# Mutating an antibody against a (2Fe-2S)-binding protein

A lysine projects from a strand of the target, a (2Fe-2S)-binding protein from Myxococcota, into a cluster of aspartates on the starting antibody Fv. Every structure and binding effect described here is computed, not measured.

Target sequence: MPTVTIVSLVPGDGPKTAECRLGDTLFDAGAKVSAGIDTACVGKGTCGLCRVKIVAGAEHLNPFTDEERKHLGNVYHITKVRLACRCKLTGDVTIAVVRKK

Starting antibody: VH: EVQLQESGPSLVKPSQTLSLTCSVTGDSLTFDAFSWIRKFPGNKLEYMGYIDFDGDTYYHPSLKSRISITRDTSKNQYYLQLNSVTTEDTATYYCARLSLDYWGQGTSVTVSS VL: DIVLTQSPATLSVTPGDSVSLSCRASQSVEDDLHWYQQKSHESPRLLIKYAKKLESGIPSRFSGSGSGTDFTLSINSVETEDFGMYFCQQSRTSTITFGGGTKLEIK

Predicted starting complex, target first:
């Protein structure tokens, strides 16, 4: 079972871990532990709000999708930012989020 | 609708620091990433760098020793500082969303004594 | 750095002509090639992303083609508002670069 480690970019917030199934999304993982990943489209990939940064385990995710290219633009190779709802798990991943208050 | 607007001086003396502000409305600096680009006389465009939603920055290697991009999330503004300018830094400076889909109007900066 | 070479430097046409603008990359950028228009006293405007995808709100007379190193922006039946500069831009590497531009001007 893939484990998603979710670290916060806000000082003082502790990390969270979610136990997931193969094929679950990073959005699903964040929802299990109330990580505060934003959304308006509830994981449909149409709003572009579910941004996370990949810290480790990028090889355990599907390639960068066309929906992500539409919303995140053309610079993923630098930023490592993905849409959590478009990332499907095949193994352990560590992500960083900015929590909404 | 996302809007970006540059502000700052139009004239800077050589060896001084160029400082520009980009004001962003319709989007948030804590959500998206934002860039600085410049256009030289003769229509050459140069990508200068960006600041990410978490405050991380990227700088073009040719500028890395003299460039700084910072932000104030409470004002939804981000800033360019370019140290030790020369006449070769004379250009129109643009702020833009990282995906380069929304650009400011541009601000003309001349470096001259 | 990936060098993008645009040709021709200037293209003089009459409204109603159809034109093609070339962008060649010094190494493969796959489909990470984007096209912008810049009219006098305006900021750049994104036309085409990922070589072929028309940006929302851009007229269908604009189209893009190519992959790898050889790319073309086509304008079917140029209109008077189309005159200006056109730039290609690659995002394949962290060092983003632009082409030198093609000026589309009235004959």
């Amino acid at each position: 079972m893939p484990t998603v480690t979710i670290v916060s970019l806000v000082p003082g917030d502790g990390p969270k871990t979610a136990e997931c199934r193969l094929g679950d999304t990073l959005f699903d993982a964040g929802a299990k532990v109330s990580a505060g990943i934003d959304t308006a489209c509830v994981g449909k990939g149409t709003c572009g709000l579910c941004r996370v940064k990949i810290v480790a385990g990028a090889e355990h995710l599907n390639p960068f999708t066309d929906e992500e290219r539409k919303h995140l633009g053309n610079v993923y190779h630098i930023t490592k930012v993905r849409l959590a709802c478009r990332c499907k798990l095949t193994g352990d991943v560590t992500i960083a989020v900015v929590r909404k208050k | 609708e996302v809007q970006l607007q540059e502000s700052g001086p139009s004239l800077v003396k050589p060896s001084q620091t160029l400082s520009l502000t980009c004001s962003v409305t319709g989007d948030s600096l804590t959500f998206d990433a934002f860039s600085w680009i410049r256009k030289f006389p003769g229509n050459k465009l140069e990508y200068m760098g960006y600041i990410d939603f978490d405050g991380d920055t990227y700088y073009h290697p040719s500028l890395k020793s003299r460039i700084s991009i910072t932000r104030d999330t409470s004002k939804n503004q981000y800033y360019l500082q370019l140290n030790s300018v020369t006449t070769e830094d004379t250009a129109t400076y643009y702020c833009a969303r990282l995906s380069l889909d929304y650009w400011g109007q541009g601000t003309s900066v001349t470096v001259s004594s | 750095d990936i060098v993008l070479t645009q040709s021709p430097a200037t293209l003089s046409v009459t409204p109603g002509d159809s034109v093609s603008l070339s962008c060649r990359a010094s190494q493969s950028v796959e489909d990470d090639l984007h096209w912008y228009q810049q009219k006098s006293h305006e900021s750049p405007r994104l036309l085409i992303k990922y070589a072929k995808k028309l940006e929302s709100g851009i007229p269908s007379r604009f189209s893009g083609s190519g992959s790898g190193t050889d790319f073309t922006l086509s304008i079917n039946s140029v209109e008077t508002e189309d005159f200006g500069m056109y730039f290609c831009q690659q995002s394949r590497t962290s060092t983003i670069t632009f082409g030198g531009g093609t000026k589309l001007e009235i004959k």

Antibody residues are labelled HC (heavy chain) or LC (light chain), and unlabelled residues belong to the target. Numbering is sequential along each chain.

Initially, HC Asp52, HC Asp54 and HC Asp56 form salt bridges with that lysine, Lys53. HC Asp32 pairs with Arg51, while the light chain meets Arg69 and the loop around Asn74. Each round mutates the template, the best design so far.

## Round 1: tyrosine in place of LC Ser94, valine in place of LC Ile96

The pair comes out behind in the prediction. LC Ser94 only grazes Ile78, and LC Ile96 has no stable contact. The variant cannot be placed reliably, so the loss goes unexplained.

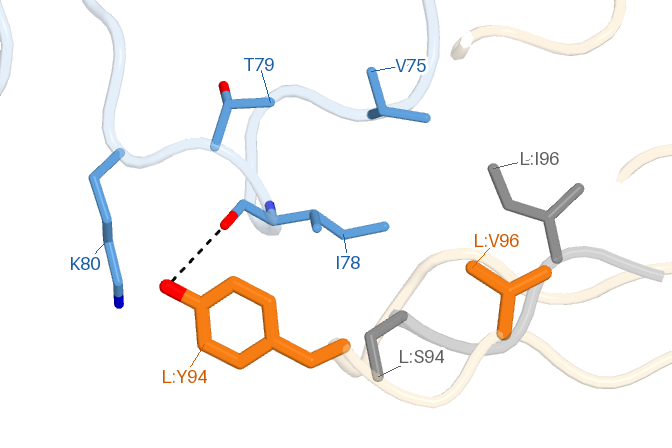
LC Tyr94 and LC Val96 near Ile78, with old side chains gray, new ones orange and target residues blue. The close-ups each come from a single predicted structure, whose polar contacts are dashed; some don't hold up in repeat predictions, and the text doesn't count them.

## Round 2: glutamate in place of HC Asp32, tyrosine in place of LC Asp32

This variant comes out ahead and becomes the template. The longer glutamate keeps the Arg51 salt bridge, while tyrosine rests against His77, which aspartate hardly reached. HC Phe31 also gains contact with Val98 and Lys100. Either mutation could be responsible.

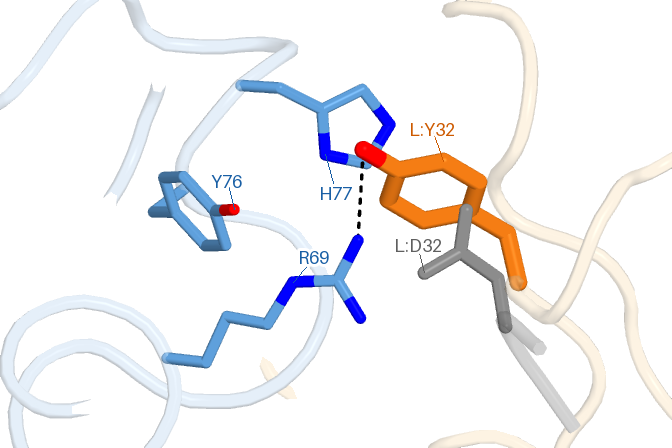
Tyrosine in place of LC Asp32, beside Tyr76 and His77.

## Round 3: aspartate in place of HC Phe53, threonine in place of LC His34

The prediction is about level, so the template stays. Aspartate trades packing on Leu9 and Val81 for a Lys53 salt bridge, while HC Asp56 loses its own. Threonine hydrogen-bonds to Asn74 as HC Ser99 stops doing so. Gains and losses may cancel.

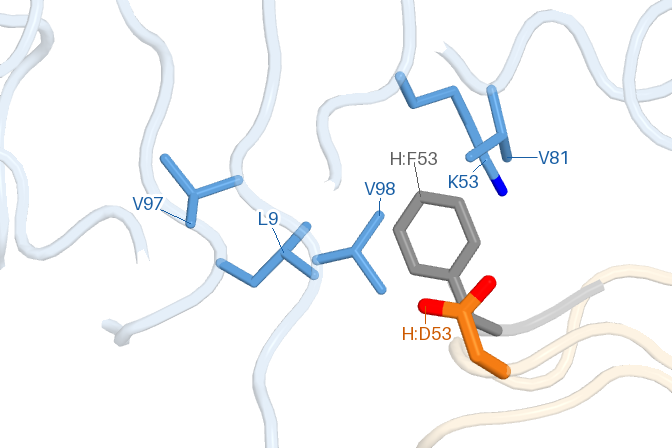
Aspartate in place of HC Phe53, near Lys53 and Val98.

## Round 4: asparagine in place of HC Phe31, phenylalanine in place of HC Leu98

These mutations come out far behind. In the template, HC Phe31 lies against Arg51, Val98 and Lys100, and HC Leu98 against Val75 and Thr79. No dependable complex emerges, so lost packing and crowding are only possibilities.

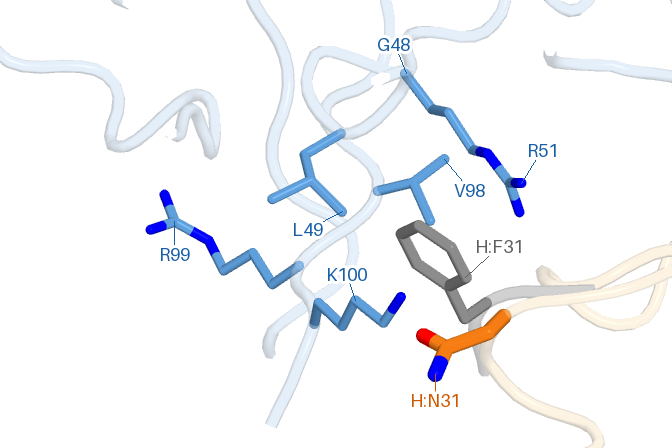
Asparagine in place of HC Phe31, near Arg51 and Val98.

## Round 5: tyrosine in place of HC Phe53, isoleucine in place of HC Leu98

The pair roughly ties and is not kept. Tyrosine preserves the ring's contacts with Leu9, Lys53, Val81 and Val98, while isoleucine retains Val75 but loses Thr79. Similar chemistry seems to serve similarly here.

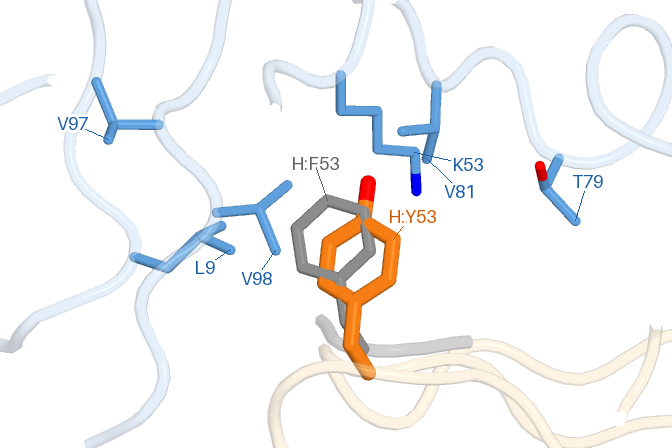
Tyrosine in place of HC Phe53, among Leu9, Val81 and Val98.

## Round 6: threonine in place of HC Glu32, alanine of HC Tyr50, methionine of LC Tyr50, tyrosine of LC Arg92

The prediction puts this set far behind. It removes the acid facing Arg51, the heavy-chain ring on Ile78 and the light-chain ring on Arg69 and Asn74. Any of these might matter, but the variant's placement is uncertain.

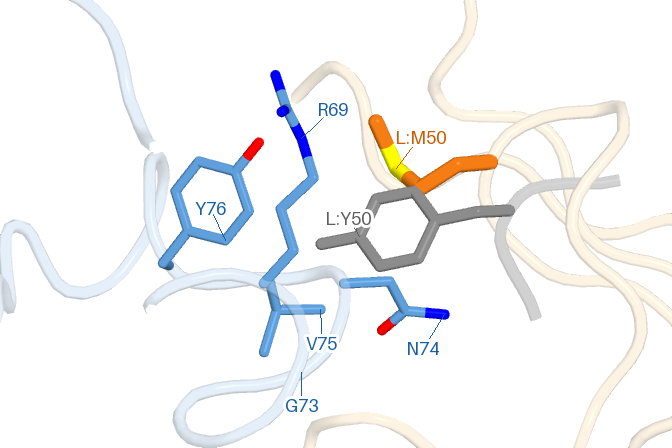
Methionine in place of LC Tyr50, near Arg69 and Asn74.

## Round 7: threonine in place of HC Ser28, tyrosine of HC Phe31, isoleucine of HC Ser99, glutamate of LC Tyr32

This combination falls far behind. The ring on His77 disappears, and bulkier residues occupy positions that faced Arg51 and Asn74. Without a trustworthy model of the complex, the cause stays open.

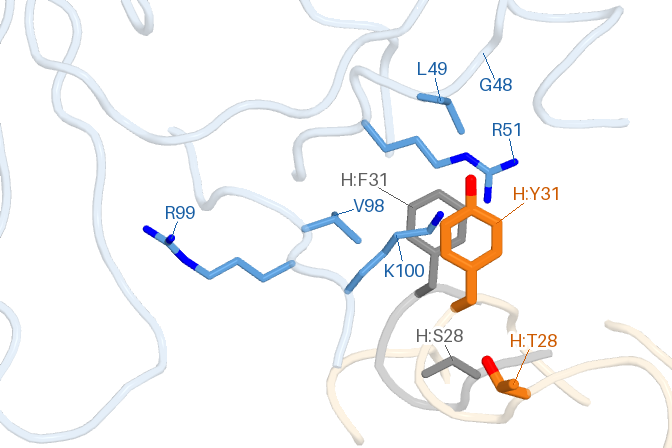
HC Tyr31 and HC Thr28 near Arg51 and Lys100.

## Round 8: arginine in place of HC Thr30, asparagine of HC Phe31, glycine of HC Glu32, leucine of LC Ser91

The variant comes out behind. Its binding geometry is unresolved, but removing Arg51's aromatic and acidic partners while adding positive charge near Arg99 and Lys100 plausibly suits this basic patch poorly.

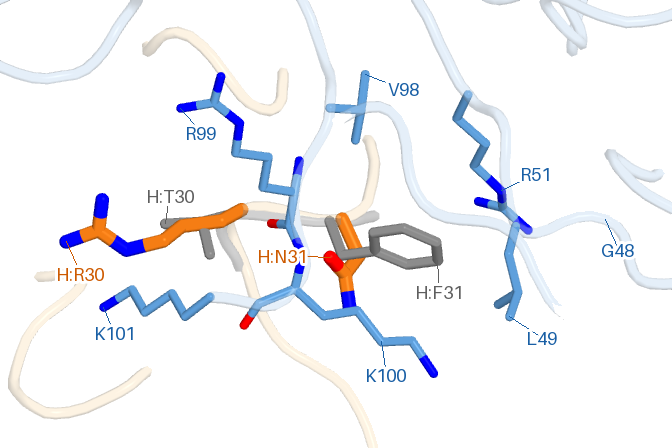
HC Asn31 and HC Arg30, overlaid on the earlier design's pose near Arg51 and Lys100.

## Round 9: isoleucine in place of HC Thr30, glycine in place of HC Phe53

The prediction leaves this pair behind. HC Thr30 only brushes the target's tail, whereas HC Phe53 covers Leu9, Val81 and Val98. Glycine may leave that hydrophobic patch bare, though no reliable structure confirms it.

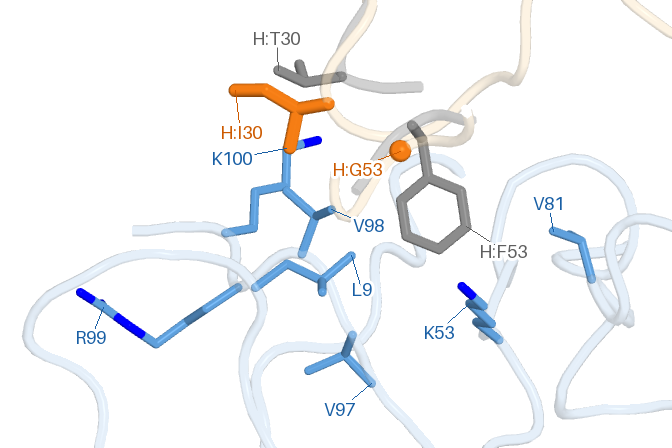
HC Gly53 and HC Ile30 near Val81, Val98 and Lys100.

## Round 10: tryptophan in place of HC Phe31, glutamine in place of HC Asp52

Together these come out ahead and enter the template. Tryptophan keeps the old ring's partners and extends to Leu49 and Arg99, and its broad face probably suits the long carbon stems of arginine and lysine. Glutamine exchanges a Lys53 salt bridge for a hydrogen bond to the Thr79 backbone, leaving neighbouring aspartates to pair with the lysine.

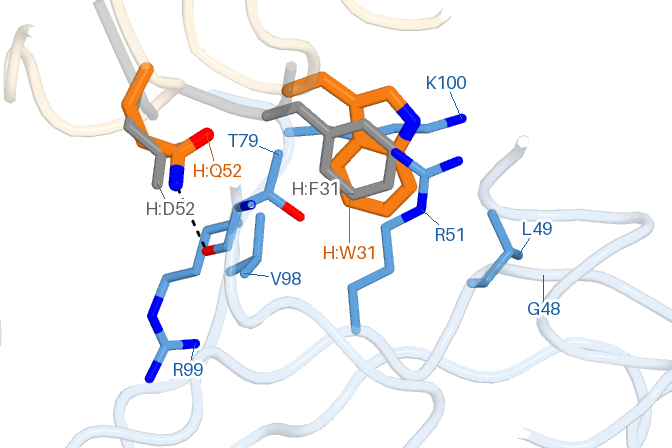
HC Trp31 and HC Gln52 with Leu49, Arg51 and Thr79.

## Round 11: valine in place of HC Tyr50, glutamate of HC Asp54, histidine of HC Ser99, valine of LC Tyr32

This set lands behind. Glutamate maintains the Lys53 bridge and histidine reaches Leu72, but LC Val32 loses tyrosine's packing and hydrogen bonds with Tyr76 and His77. HC Gln52 also releases the Thr79 backbone. The losses apparently outweigh the gains.

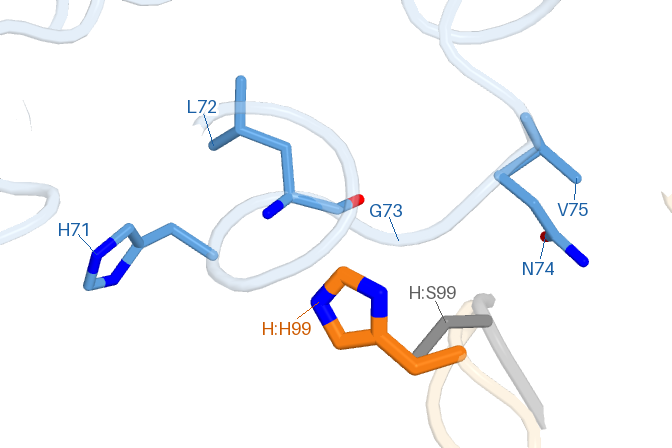
Histidine in place of HC Ser99, beside Leu72 and Gly73.

## Round 12: glutamine in place of HC Thr30, isoleucine in place of LC Ser91

In the prediction, the pair trails the template. Both small hydroxyl residues hydrogen-bond to target backbone, threonine at Lys100 and serine at Asn74. Those bonds vanish, and isoleucine's new contacts with Val75 and His77 seem insufficient compensation.

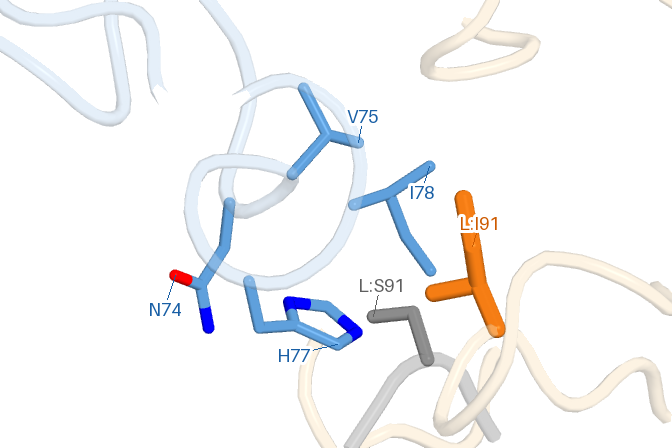
Isoleucine in place of LC Ser91, near Asn74 and Val75.

## Round 13: histidine in place of HC Tyr58, threonine of LC His34, arginine of LC Ser91, leucine of LC Ile96

The variant comes out ahead, and all its mutations carry forward. Where serine bonded to the Asn74 backbone, the long, polar arginine both lies against Asn74 and hydrogen-bonds to it, while its own backbone bonds to His77. LC Thr34 and LC Leu96 touch the target less than their predecessors, and HC His58 makes no lasting contact. Arginine is thus a plausible contributor, though it is not tested alone.

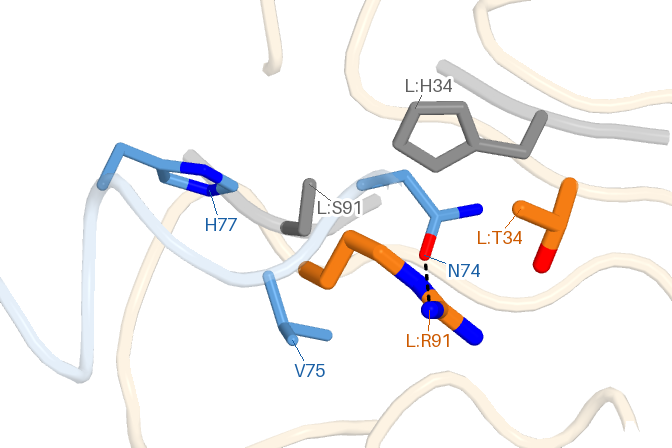
LC Arg91 and LC Thr34 near Asn74 and His77.

## Round 14: tryptophan in place of HC Phe34, aspartate in place of LC Glu30

The outcome is essentially even, and the template stands. Neither position steadily touches the target before or after, which fits the lack of change.

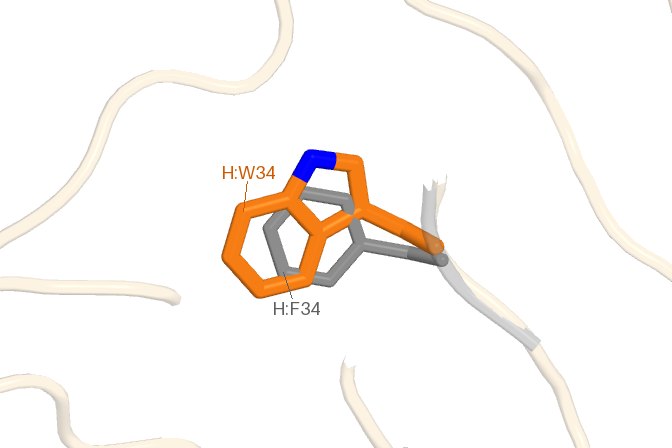
Tryptophan in place of HC Phe34, with no target residue close enough to draw.

## Round 15: tryptophan in place of HC Tyr50, isoleucine in place of LC Asp31

These come out behind in the prediction. Tryptophan settles on Ile78 and Thr79, which tyrosine now only skims, but isoleucine forfeits the Arg69 salt bridge. That charge pair may be worth more than the added packing.

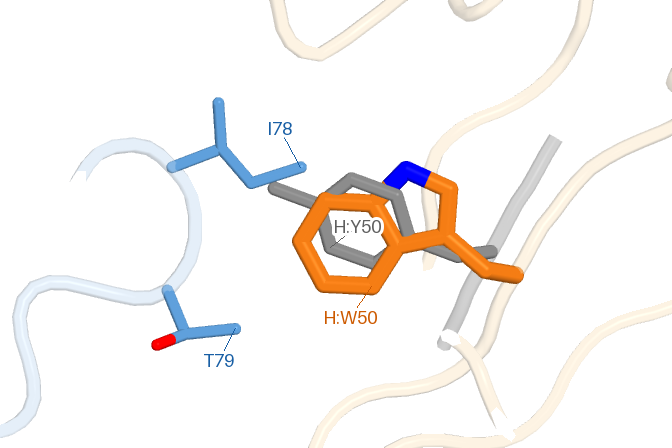
Tryptophan in place of HC Tyr50, beside Ile78 and Thr79.

## Round 16: isoleucine in place of HC Thr30, asparagine of HC Trp31, aspartate of HC Gln52, tyrosine of HC Phe53

This design finishes far behind. Asparagine keeps a backbone hydrogen bond to Arg51 but none of tryptophan's packing. The hydrogen bonds to Lys100 and Thr79 disappear, as does HC Glu32's salt bridge. Aspartate's restored Lys53 bridge apparently cannot offset so much.

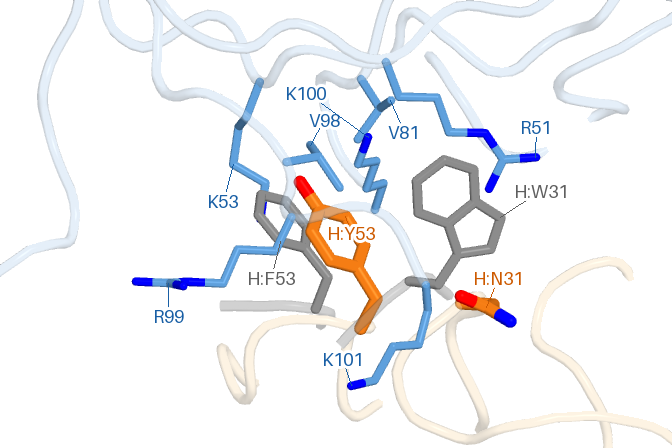
HC Asn31 and HC Tyr53 near Arg51, Val81 and Val98.

## Round 17: histidine in place of LC Tyr32, glycine in place of LC Leu96

The prediction places the pair behind. Histidine retains the His77 packing and adds a hydrogen bond, while glycine loses only a faint touch on Ile78. However, LC Arg91 lets go of Asn74, suggesting an indirect cost, perhaps through a more flexible loop.

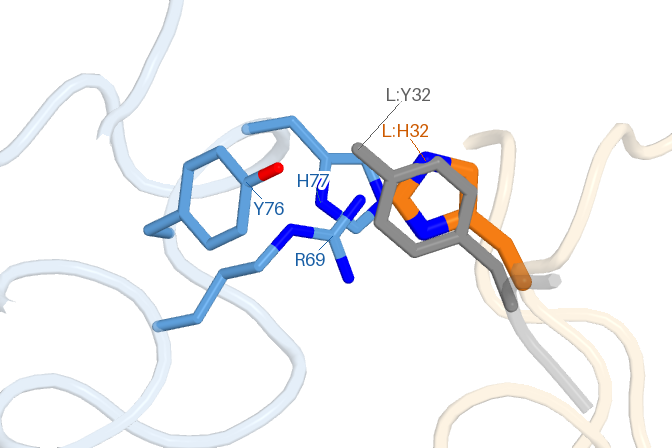
Histidine in place of LC Tyr32, beside Tyr76 and His77.

## Round 18: tryptophan in place of HC Asp54, glutamate in place of LC Arg91

This variant comes out far behind. Tryptophan touches Lys53 and Val81 but cannot form aspartate's salt bridge, and neighbouring HC Phe53 loses Leu9 and Lys53. Glutamate preserves arginine's contacts, although LC Tyr50 loses its bond to Gly73. Disruption around Lys53 and the charge reversal could both contribute.

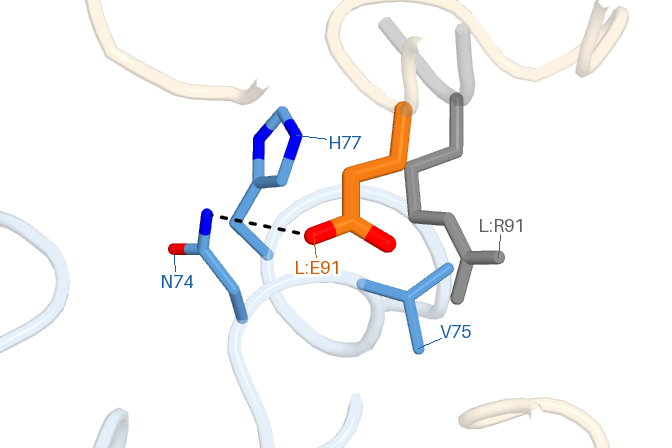
Glutamate in place of LC Arg91, near Asn74, Val75 and His77.

## What this target wants from a binder

The round 13 template is the best overall, far ahead of the start in the prediction, with a moderately confident interface. It carries HC Trp31, HC Glu32, HC Gln52, HC His58, LC Tyr32, LC Thr34, LC Arg91 and LC Leu96.

Final antibody: VH: EVQLQESGPSLVKPSQTLSLTCSVTGDSLTWEAFSWIRKFPGNKLEYMGYIQFDGDTHYHPSLKSRISITRDTSKNQYYLQLNSVTTEDTATYYCARLSLDYWGQGTSVTVSS VL: DIVLTQSPATLSVTPGDSVSLSCRASQSVEDYLTWYQQKSHESPRLLIKYAKKLESGIPSRFSGSGSGTDFTLSINSVETEDFGMYFCQQRRTSTLTFGGGTKLEIK

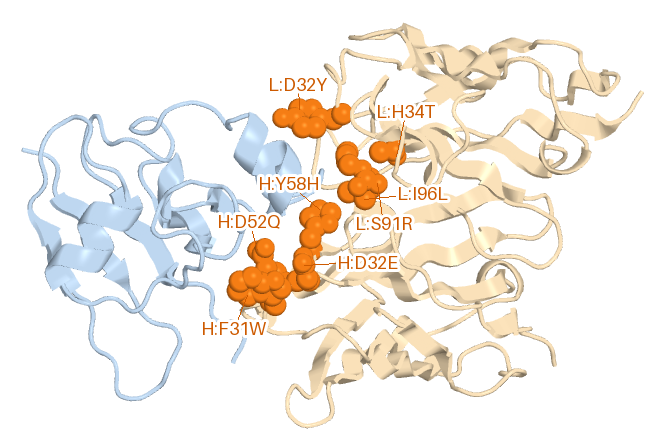
The final complex, with the target pale blue, the antibody pale orange and mutated side chains as orange spheres.

On the heavy chain, the predictions favor aromatic rings flanked by acids. HC Trp31 spans Leu49, Arg51 and the target's tail, while HC Glu32 pairs with Arg51. HC Phe53 covers Leu9, Val81 and Val98, while HC Asp54 and HC Asp56 pair with Lys53. Polar HC Thr30 and HC Gln52 engage the target's backbone, and aliphatic HC Leu98 meets Val75.

On the light chain, they favor an acid at LC Asp31 facing Arg69, rings at LC Tyr32 and LC Tyr50 against His77 and Asn74 respectively, and the long, polar LC Arg91 along Asn74.

Because the mutations come in groups, these preferences remain inferences. The predictions argue against shrinking the ring at HC Trp31, replacing HC Thr30, putting glycine into the contact loops, or trading established salt bridges for hydrophobic bulk.